Side-chain replacements in an antibody Fv against a Rhizobium response regulator

The target was a response regulator transcription factor from Rhizobium: MQDTTIHITPREKEVLQLQCEGKTAAEMSTILSLSAHTVRTYQARIKEKAGVYKDTALVAFAFRHGWVE

The starting Fv, numbered sequentially along each chain, was: VH: QVQLQESGPGLVKPSETLSLTCSVSGASISDGGNIWIRQPAGKGLEWIGRFPFRLDTDYNPSLRSRVTMSVDTSKNQFSLKLTSVTAADTAVYYCARLDYIEETGRFFEYWGQGTLVTVSS VL: DIQMTQSPATLSASVGDRVSITCRASQSIGKRLAWYQQKPGKAPKLLIYKASTLQSGVPSRFSGSGSGSEFTLTISSLQPDDFAIYYCQQRGISTSTFGQGTKVEIK

Backbone model:
């Protein structure tokens, strides 16, 4: 099996971590000083890179693969 | 039971490359975060890097130019290479894993026993 | 990088004492803080993660508190097995840093 590395930017990692802590998009927007649109854009990019289609699946994926704590 | 074991040469000459492997049993290398830490004798712990499966590794900035981490899924192992070593790189090297335990919703961190690598002529 | 400063560097105590170790981060880290115990010749043992969550198998006399930039590890009644070096660790989103350690030794 070939090892394919997924590139997550620093801002995408911040969004992913907060999402996995249970923050809403509005809460993330306030914490990170980003628009809600921008937060949703980062979430969409992370899902596409991970190959998942739902936010709950992304959270499970991130914990299972050790992407977040 | 999840167990980790470091392996590699215990003596490395200055300017050469330090190479270590962590063998993992009882868990899949794809199911957690893979970590290297080191500790010089009588000193504190130094985080080297964390390499989750298929995610870009973040390395300690002071070591980034010399360090590479990698995985071998067929052997269920992850590895560390540190180039251009000096006596300052003499330390006990530990591998570790942080695993999410889905049944409990909690994390558990496993450590190897550590291996001493001495950099000497 | 986030600097982690532990205090005290050395703590002398007797069996049965309540002891506390403080760890301060150079910037806010939320609750991304872990505590470790290490005995001579052994690997570190994770005690607490997420500032206050006890790892399975760790005695309940250990507890952690704090958030943001100041954190405390407390041992409610020191036992002979607890004389060791303790480290805090910030577990940042990108990188991680350990404190310099606190040695808890027999008074």
């Amino acid at each position: 099996m070939q090892d394919t590395t997924i590139h997550i930017t620093p801002r995408e990692k911040e969004v992913l971590q907060l999402q996995c802590e249970g923050k809403t998009a509005a809460e993330m927007s306030t914490i990170l000083s980003l628009s809600a649109h921008t937060v949703r854009t980062y979430q969409a990019r992370i899902k596409e890179k991970a190959g998942v289609y739902k936010d709950t699946a992304l959270v499970a994926f991130a914990f299972r693969h050790g992407w977040v704590e | 039971q999840v167990q980790l074991q470091e392996s590699g040469p215990g003596l490395v000459k200055p300017s050469e490359t330090l190479s270590l492997t962590c063998s993992v049993s009882g868990a899949s290398i794809s199911d957690g975060g893979n970590i290297w830490i080191r500790q010089p004798a009588g000193k504190g712990l130094e985080w080297i890097g964390r390499f989750p499966f298929r995610l870009d590794t973040d390395y300690n900035p002071s070591l980034r130019s010399r360090v590479t981490m990698s995985v071998d899924t067929s052997k269920n192992q992850f590895s560390l290479k540190l180039t251009s070593v000096t006596a300052a790189d003499t330390a006990v090297y530990y591998c570790a894993r942080l695993d999410y335990i889905e049944e409990t919703g909690r994390f558990f961190e496993y450590w190897g026993q550590g291996t001493l690598v001495t950099v000497s002529s | 990088d986030i600097q982690m400063t532990q205090s005290p560097a050395t703590l002398s105590a007797s069996v049965g004492d309540r002891v506390s170790i403080t760890c301060r981060a150079s910037q806010s880290i939320g609750k991304r803080l872990a505590w470790y115990q290490q005995k001579p010749g052994k690997a570190p043992k994770l005690l607490i993660y997420k500032a206050s969550t006890l790892q399975s198998g760790v005695p309940s006399r250990f507890s952690g508190s704090g958030s943001g930039s100041e954190f405390t590890l407390t041992i409610s009644s020191l036992q002979p097995d607890d004389f060791a070096i303790y480290y805090c660790q910030q577990r940042g989103i990108s990188t991680s840093t350990f404190g310099q350690g606190t040695k808890v030794e027999i008074k």

Every structure here was predicted, and every verdict on binding was computed from those structures rather than measured.

1. Heavy-chain S30D left predicted binding about the same. This CDR-H1 residue hydrogen-bonded to target H65 through its backbone, which aspartate did just as serine had, so the side chain probably mattered little. Elsewhere, heavy-chain E102 gained a salt bridge to target R64, while heavy-chain P52 and D56 lost contacts. The starting design remained the template for the next step.

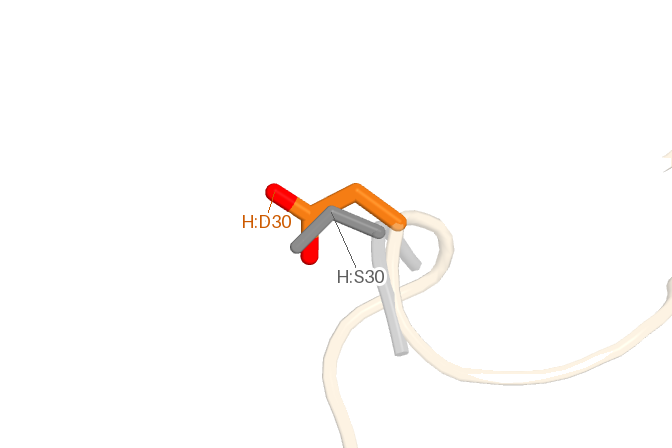
Heavy-chain S30D is shown with the old side chain gray and the new one orange; target residues, blue in close-ups, are too distant to appear here. In every panel, a dashed line is a polar contact in that particular model; a bond that most other predictions lack is treated as absent in the text.

2. Heavy-chain F53Y/L55F, both in CDR-H2, was predicted to be harmless but no improvement, and was not kept. Y53 hydrogen-bonded to and rested against target D3, giving up the contacts F53 had made with target H65 and W67. F55 lay against target I8 and W67, as leucine had. The pair apparently traded one set of contacts for another while keeping that hydrophobic patch covered.

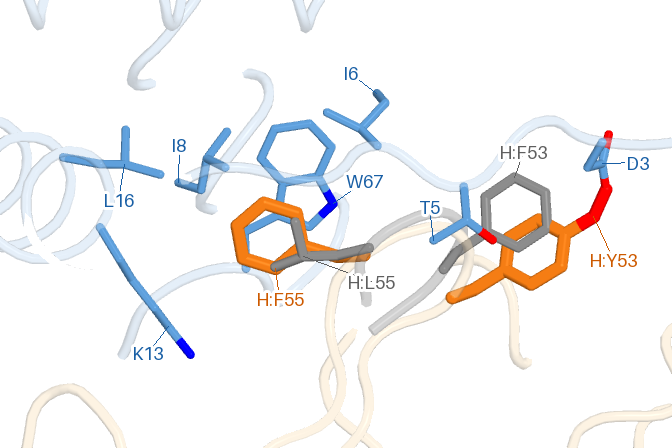
Heavy-chain F53Y/L55F is shown with target D3, T5, I6, I8, K13, L16 and W67.

3. Heavy-chain D31S with light-chain S94L was predicted to boost binding greatly. In CDR-L3, serine had made no lasting contact, whereas leucine reached target P10, K13 and E14. Even charged residues offer nonpolar surface along their carbon stems, which a leucine can cover. In CDR-H1, position 31 merely lost a glancing contact with target R64. The new packing was the likelier cause, although neither replacement was tested alone. Both entered the template.

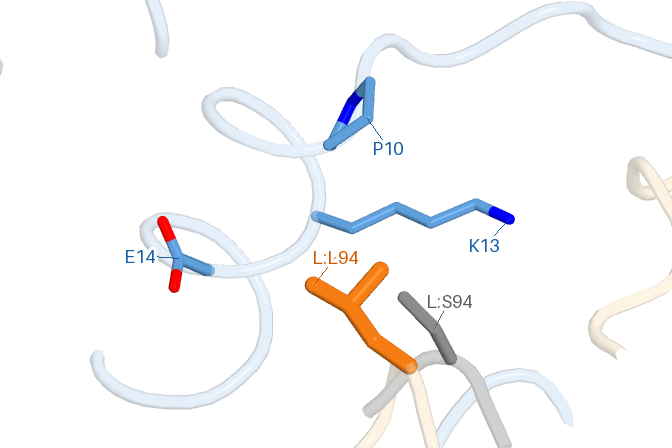
Light-chain S94L is shown beside target P10, K13 and E14.

4. Heavy-chain L55E with light-chain R91K ranked far lower and was discarded. L55 had nestled against target I8, K13 and W67, and R91 in CDR-L3 had formed a salt bridge with target E69. The variant could not be placed reliably on the target, so its contacts were unknown. Burying a carboxylate in a hydrophobic patch is generally costly, and the shorter lysine may also have paired less well.

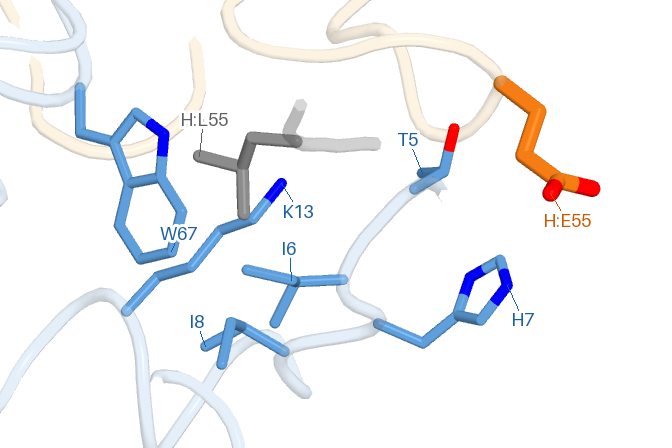
Heavy-chain L55E is laid onto the earlier design's pose, with target T5, I6, H7, I8, K13 and W67.

5. Heavy-chain G33A was predicted to be helpful and joined the template. Alanine, like glycine, only grazed target G66, so direct contact did not explain the gain. Elsewhere, heavy-chain Y100 and F107 picked up packing with target R64 and G66 respectively, and light-chain K50 bonded to the backbone of target E69, while heavy-chain R50 lost its salt bridge to that residue. Alanine restricts backbone motion and may have steadied CDR-H1 and its neighbors.

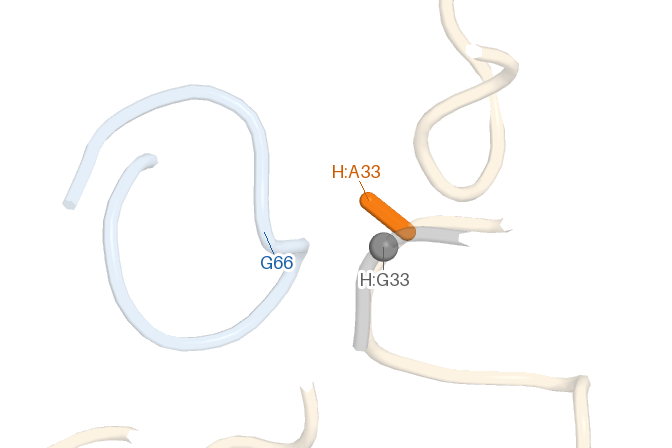
Heavy-chain G33A is shown next to target G66.

6. With heavy-chain D58G/F107Y, predicted binding was much weaker, and the template stood. Glycine removed the salt bridge between CDR-H2 and target K13. In CDR-H3, tyrosine still met target F63 and E69 but no longer G66. The lost charge pair was a plausible cause, though a looser backbone or a poorly accommodated hydroxyl could have contributed.

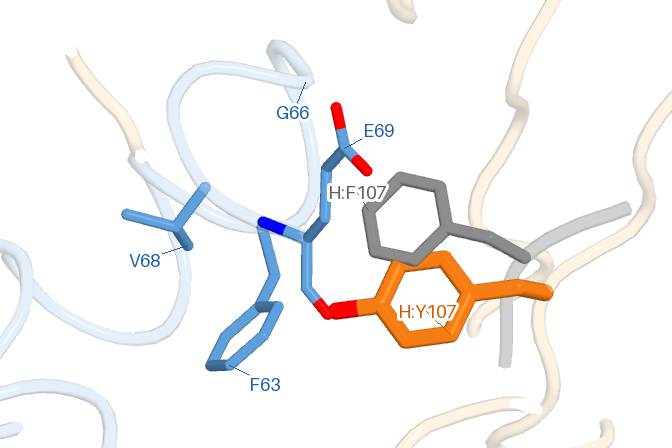
Heavy-chain F107Y is shown among target F63, G66, V68 and E69.

7. The design carrying heavy-chain T57P and light-chain G30S was expected to be a stronger binder and became the template. Neither original residue had made steady contact. Proline in CDR-H2 now just brushed target K13, and serine in CDR-L1 brushed target E21. Heavy-chain G32 gained a backbone hydrogen bond with target H65, and heavy-chain D58 added packing against target K13. The benefit may have come from loop shape, but could not be assigned to either replacement.

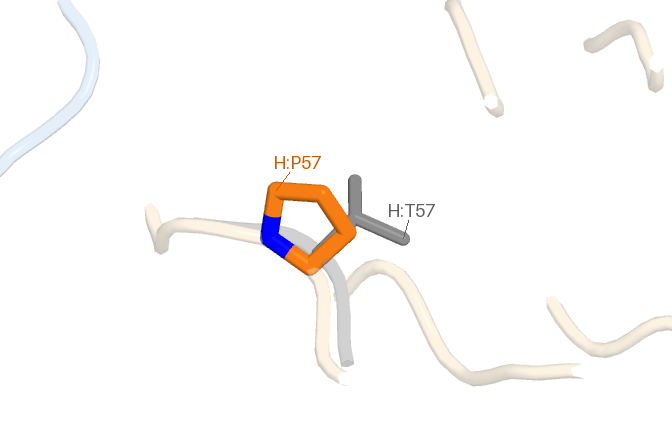
Heavy-chain T57P is shown with no target residue near enough to be drawn.

8. Heavy-chain F53W with light-chain R91L was predicted to diminish binding sharply and was dropped. Tryptophan preserved the contacts with target H65 and W67 but lost target D3. Leucine, having no charge, could not keep the salt bridge to target E69 and scarcely reached it. Heavy-chain R50 paired with that glutamate instead, which apparently did not offset the missing arginine, the bulkier ring, or both.

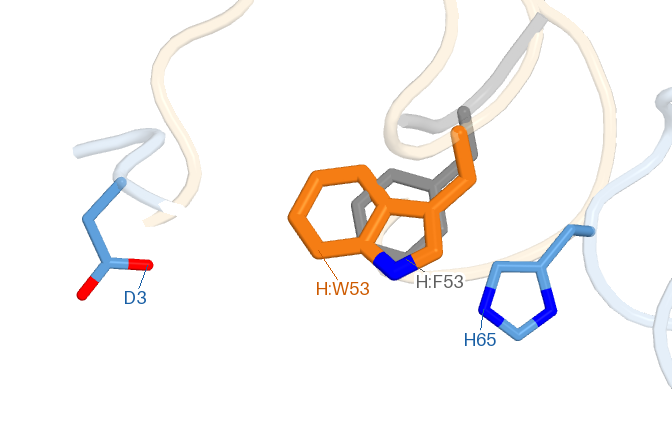
Heavy-chain F53W is shown with target D3 and H65.

9. Heavy-chain Y100D with light-chain R32Y ranked far below the template, which was retained. In CDR-H3, the Y100 ring had lain against target F63 and R64, whereas aspartate held no contact, and nearby heavy-chain E102 lost its salt bridge to target R64. In CDR-L1, tyrosine still packed against target Q17 and E21, but offered hydrogen bonds in place of arginine's salt bridge to the glutamate. Lost ring packing and lost charge pairs could both have mattered.

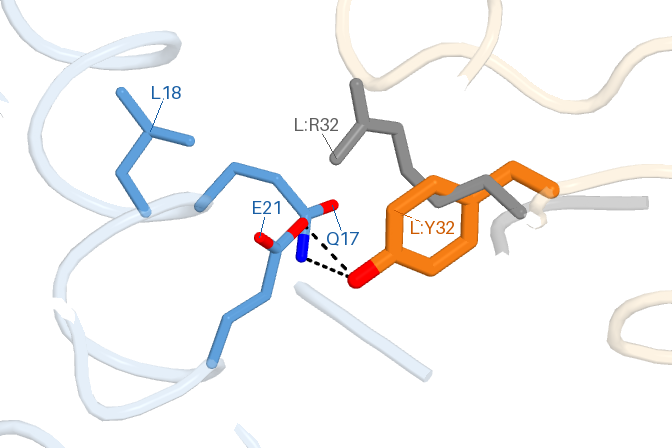
Light-chain R32Y is shown beside target Q17, L18 and E21.

10. Heavy-chain L55F with light-chain I93L was predicted to be very harmful and was rejected. F55 kept target I8 and W67, added I6 and F61, and left K13. In CDR-L3, L93 shifted from target K13 to E14 and lost the backbone hydrogen bond to target Q17. Because L55F had been tolerated in step 2, suspicion fell on the altered branching at light-chain 93. That inference was tentative, since the template and partner replacement both differed.

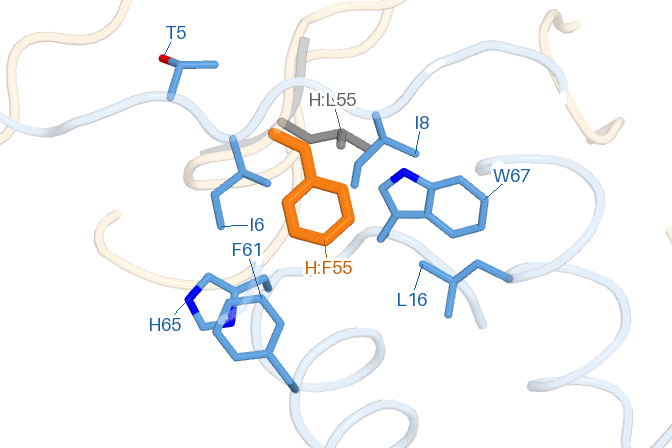
Heavy-chain L55F is shown among target T5, I6, I8, L16, F61, H65 and W67.

11. Heavy-chain A33P/D58P was expected to be a far weaker binder and was set aside. A33 had sat at the edge of target G66, and D58 had packed against and formed a salt bridge with target K13. No trustworthy arrangement of the complex emerged for comparison. Proline lacks both a charge and a backbone NH, so the pair may have distorted CDR-H1 or CDR-H2 besides removing the charge pair.

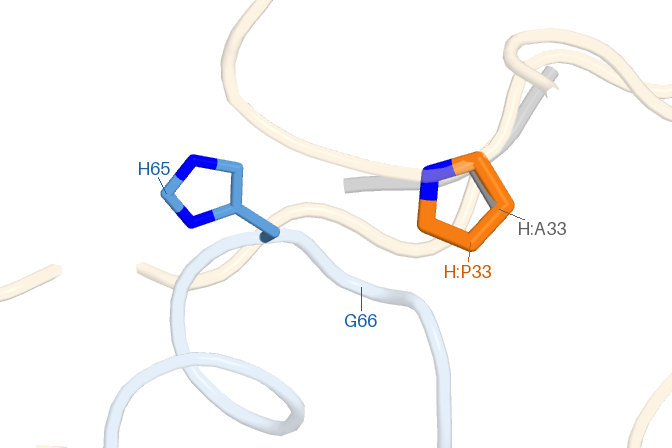
Heavy-chain A33P is laid onto the earlier design's pose, with target H65 and G66.

12. Heavy-chain R54L/Y100F ranked lower, leaving the template unchanged. In CDR-H2, R54 had stretched across target D3, I6 and H65 and hydrogen-bonded to the backbone of target T4. Leucine retained only the H65 packing and a main-chain bond with target I6. F100 still met target R64 but no longer F63. Both positions thus touched less of the target, and new contacts from heavy-chain F51 and D56 apparently did not compensate.

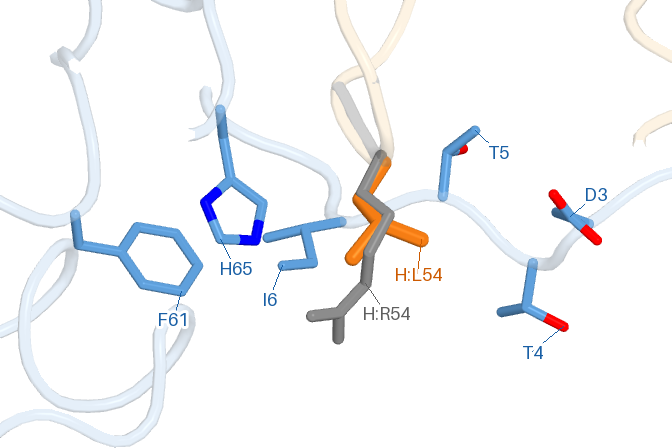
Heavy-chain R54L is shown with target D3, T4, T5, I6, F61 and H65.

13. For heavy-chain R54L/E102L, predicted binding was weaker, and neither replacement was kept. L54 held only its main-chain bond with target I6, while L102 in CDR-H3 lost the salt bridge to target R64 and hardly touched it. Two declines sharing R54L suggested that arginine's reach and hydrogen bonding were useful, although each involved a second replacement.

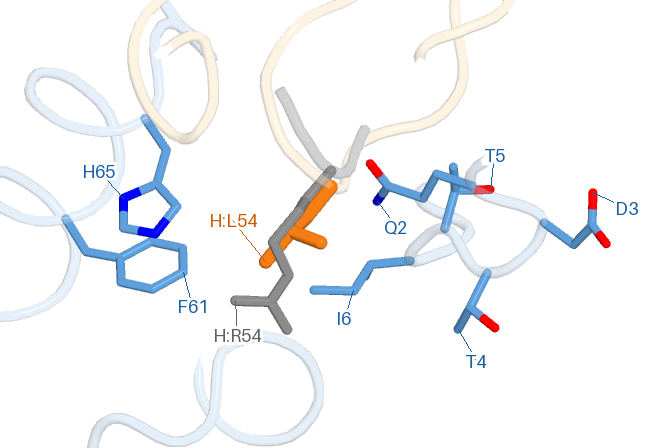
Heavy-chain R54L is shown with target Q2, D3, T4, T5, I6, F61 and H65.

14. Heavy-chain L55G with light-chain L94S was predicted to diminish binding and was not adopted. Glycine gave up the packing against target I8, K13 and W67, and serine gave up that against target P10, K13 and E14, leaving only faint contacts. Uncovering both patches probably cost hydrophobic burial, consistent with step 3, though the two losses could not be separated.

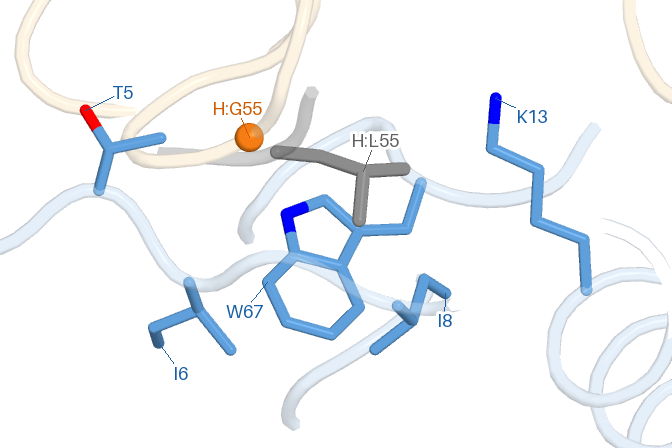
Heavy-chain L55G is shown beside target T5, I6, I8, K13 and W67.

15. Heavy-chain R54G/D58S was predicted to be harmful, so the template stayed. Glycine kept the main-chain bond with target I6 but none of arginine's other contacts. Serine hydrogen-bonded to target K13, replacing aspartate's salt bridge and packing. Both positions remained attached, but a bare backbone and a neutral hydroxyl probably supplied less than the charged side chains had.

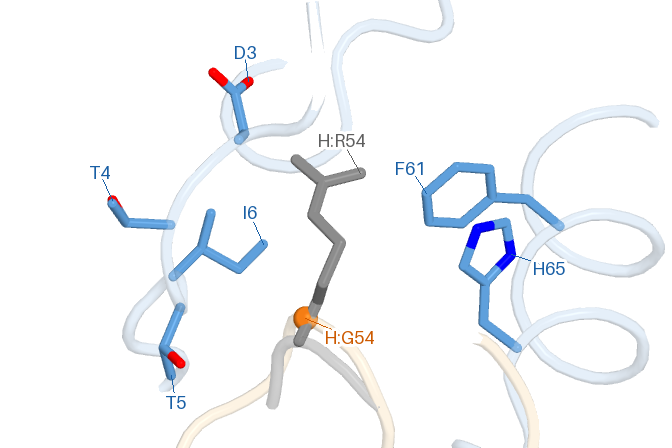
Heavy-chain R54G is shown among target D3, T4, T5, I6, F61 and H65.

The best design was the template from step 7, carrying heavy-chain D31S/G33A/T57P and light-chain G30S/S94L. It ranked far higher than the start, and its interface was predicted with confidence. Its sequence was: VH: QVQLQESGPGLVKPSETLSLTCSVSGASISSGANIWIRQPAGKGLEWIGRFPFRLDPDYNPSLRSRVTMSVDTSKNQFSLKLTSVTAADTAVYYCARLDYIEETGRFFEYWGQGTLVTVSS VL: DIQMTQSPATLSASVGDRVSITCRASQSISKRLAWYQQKPGKAPKLLIYKASTLQSGVPSRFSGSGSGSEFTLTISSLQPDDFAIYYCQQRGILTSTFGQGTKVEIK

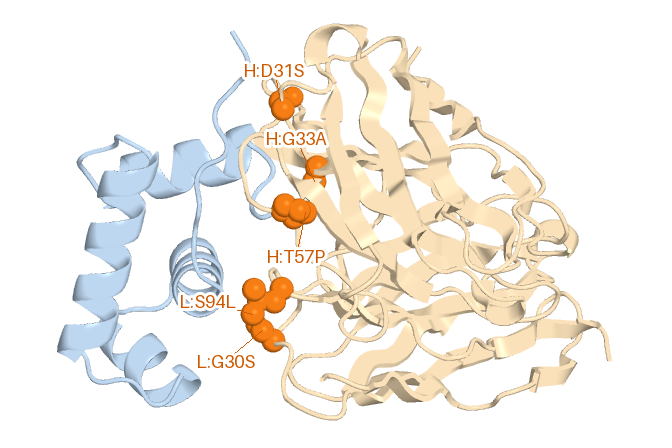
The whole final complex is shown with the target pale blue, the binder pale orange and the side chains that differ from the start as orange spheres.

Against this target, the predictions favored nonpolar cover at several sites: heavy-chain L55 on target I8 and W67, light-chain I93 and L94 along the target helix from P10 to Q17, and the rings of heavy-chain F53, Y100 and F107 around target F63 to G66. They also favored complementary charges, pairing heavy-chain D58 and E102 with target K13 and R64, and light-chain R32 and R91 with target E21 and E69. A long arginine at heavy-chain 54 suited the target's N-terminal loop. Alanine was preferred to glycine at heavy-chain 33, the only gain traced to a single replacement, and proline at heavy-chain 57 came with another gain despite little contact.

The predictions disfavored designs that removed those charge pairs, shortened heavy-chain 54, put a charge or glycine at heavy-chain 55, took the ring from heavy-chain 100, changed the branching at light-chain 93, or placed prolines at heavy-chain 33 and 58. Each of these warnings came from paired replacements, so it was firmer for the combination than for either position alone.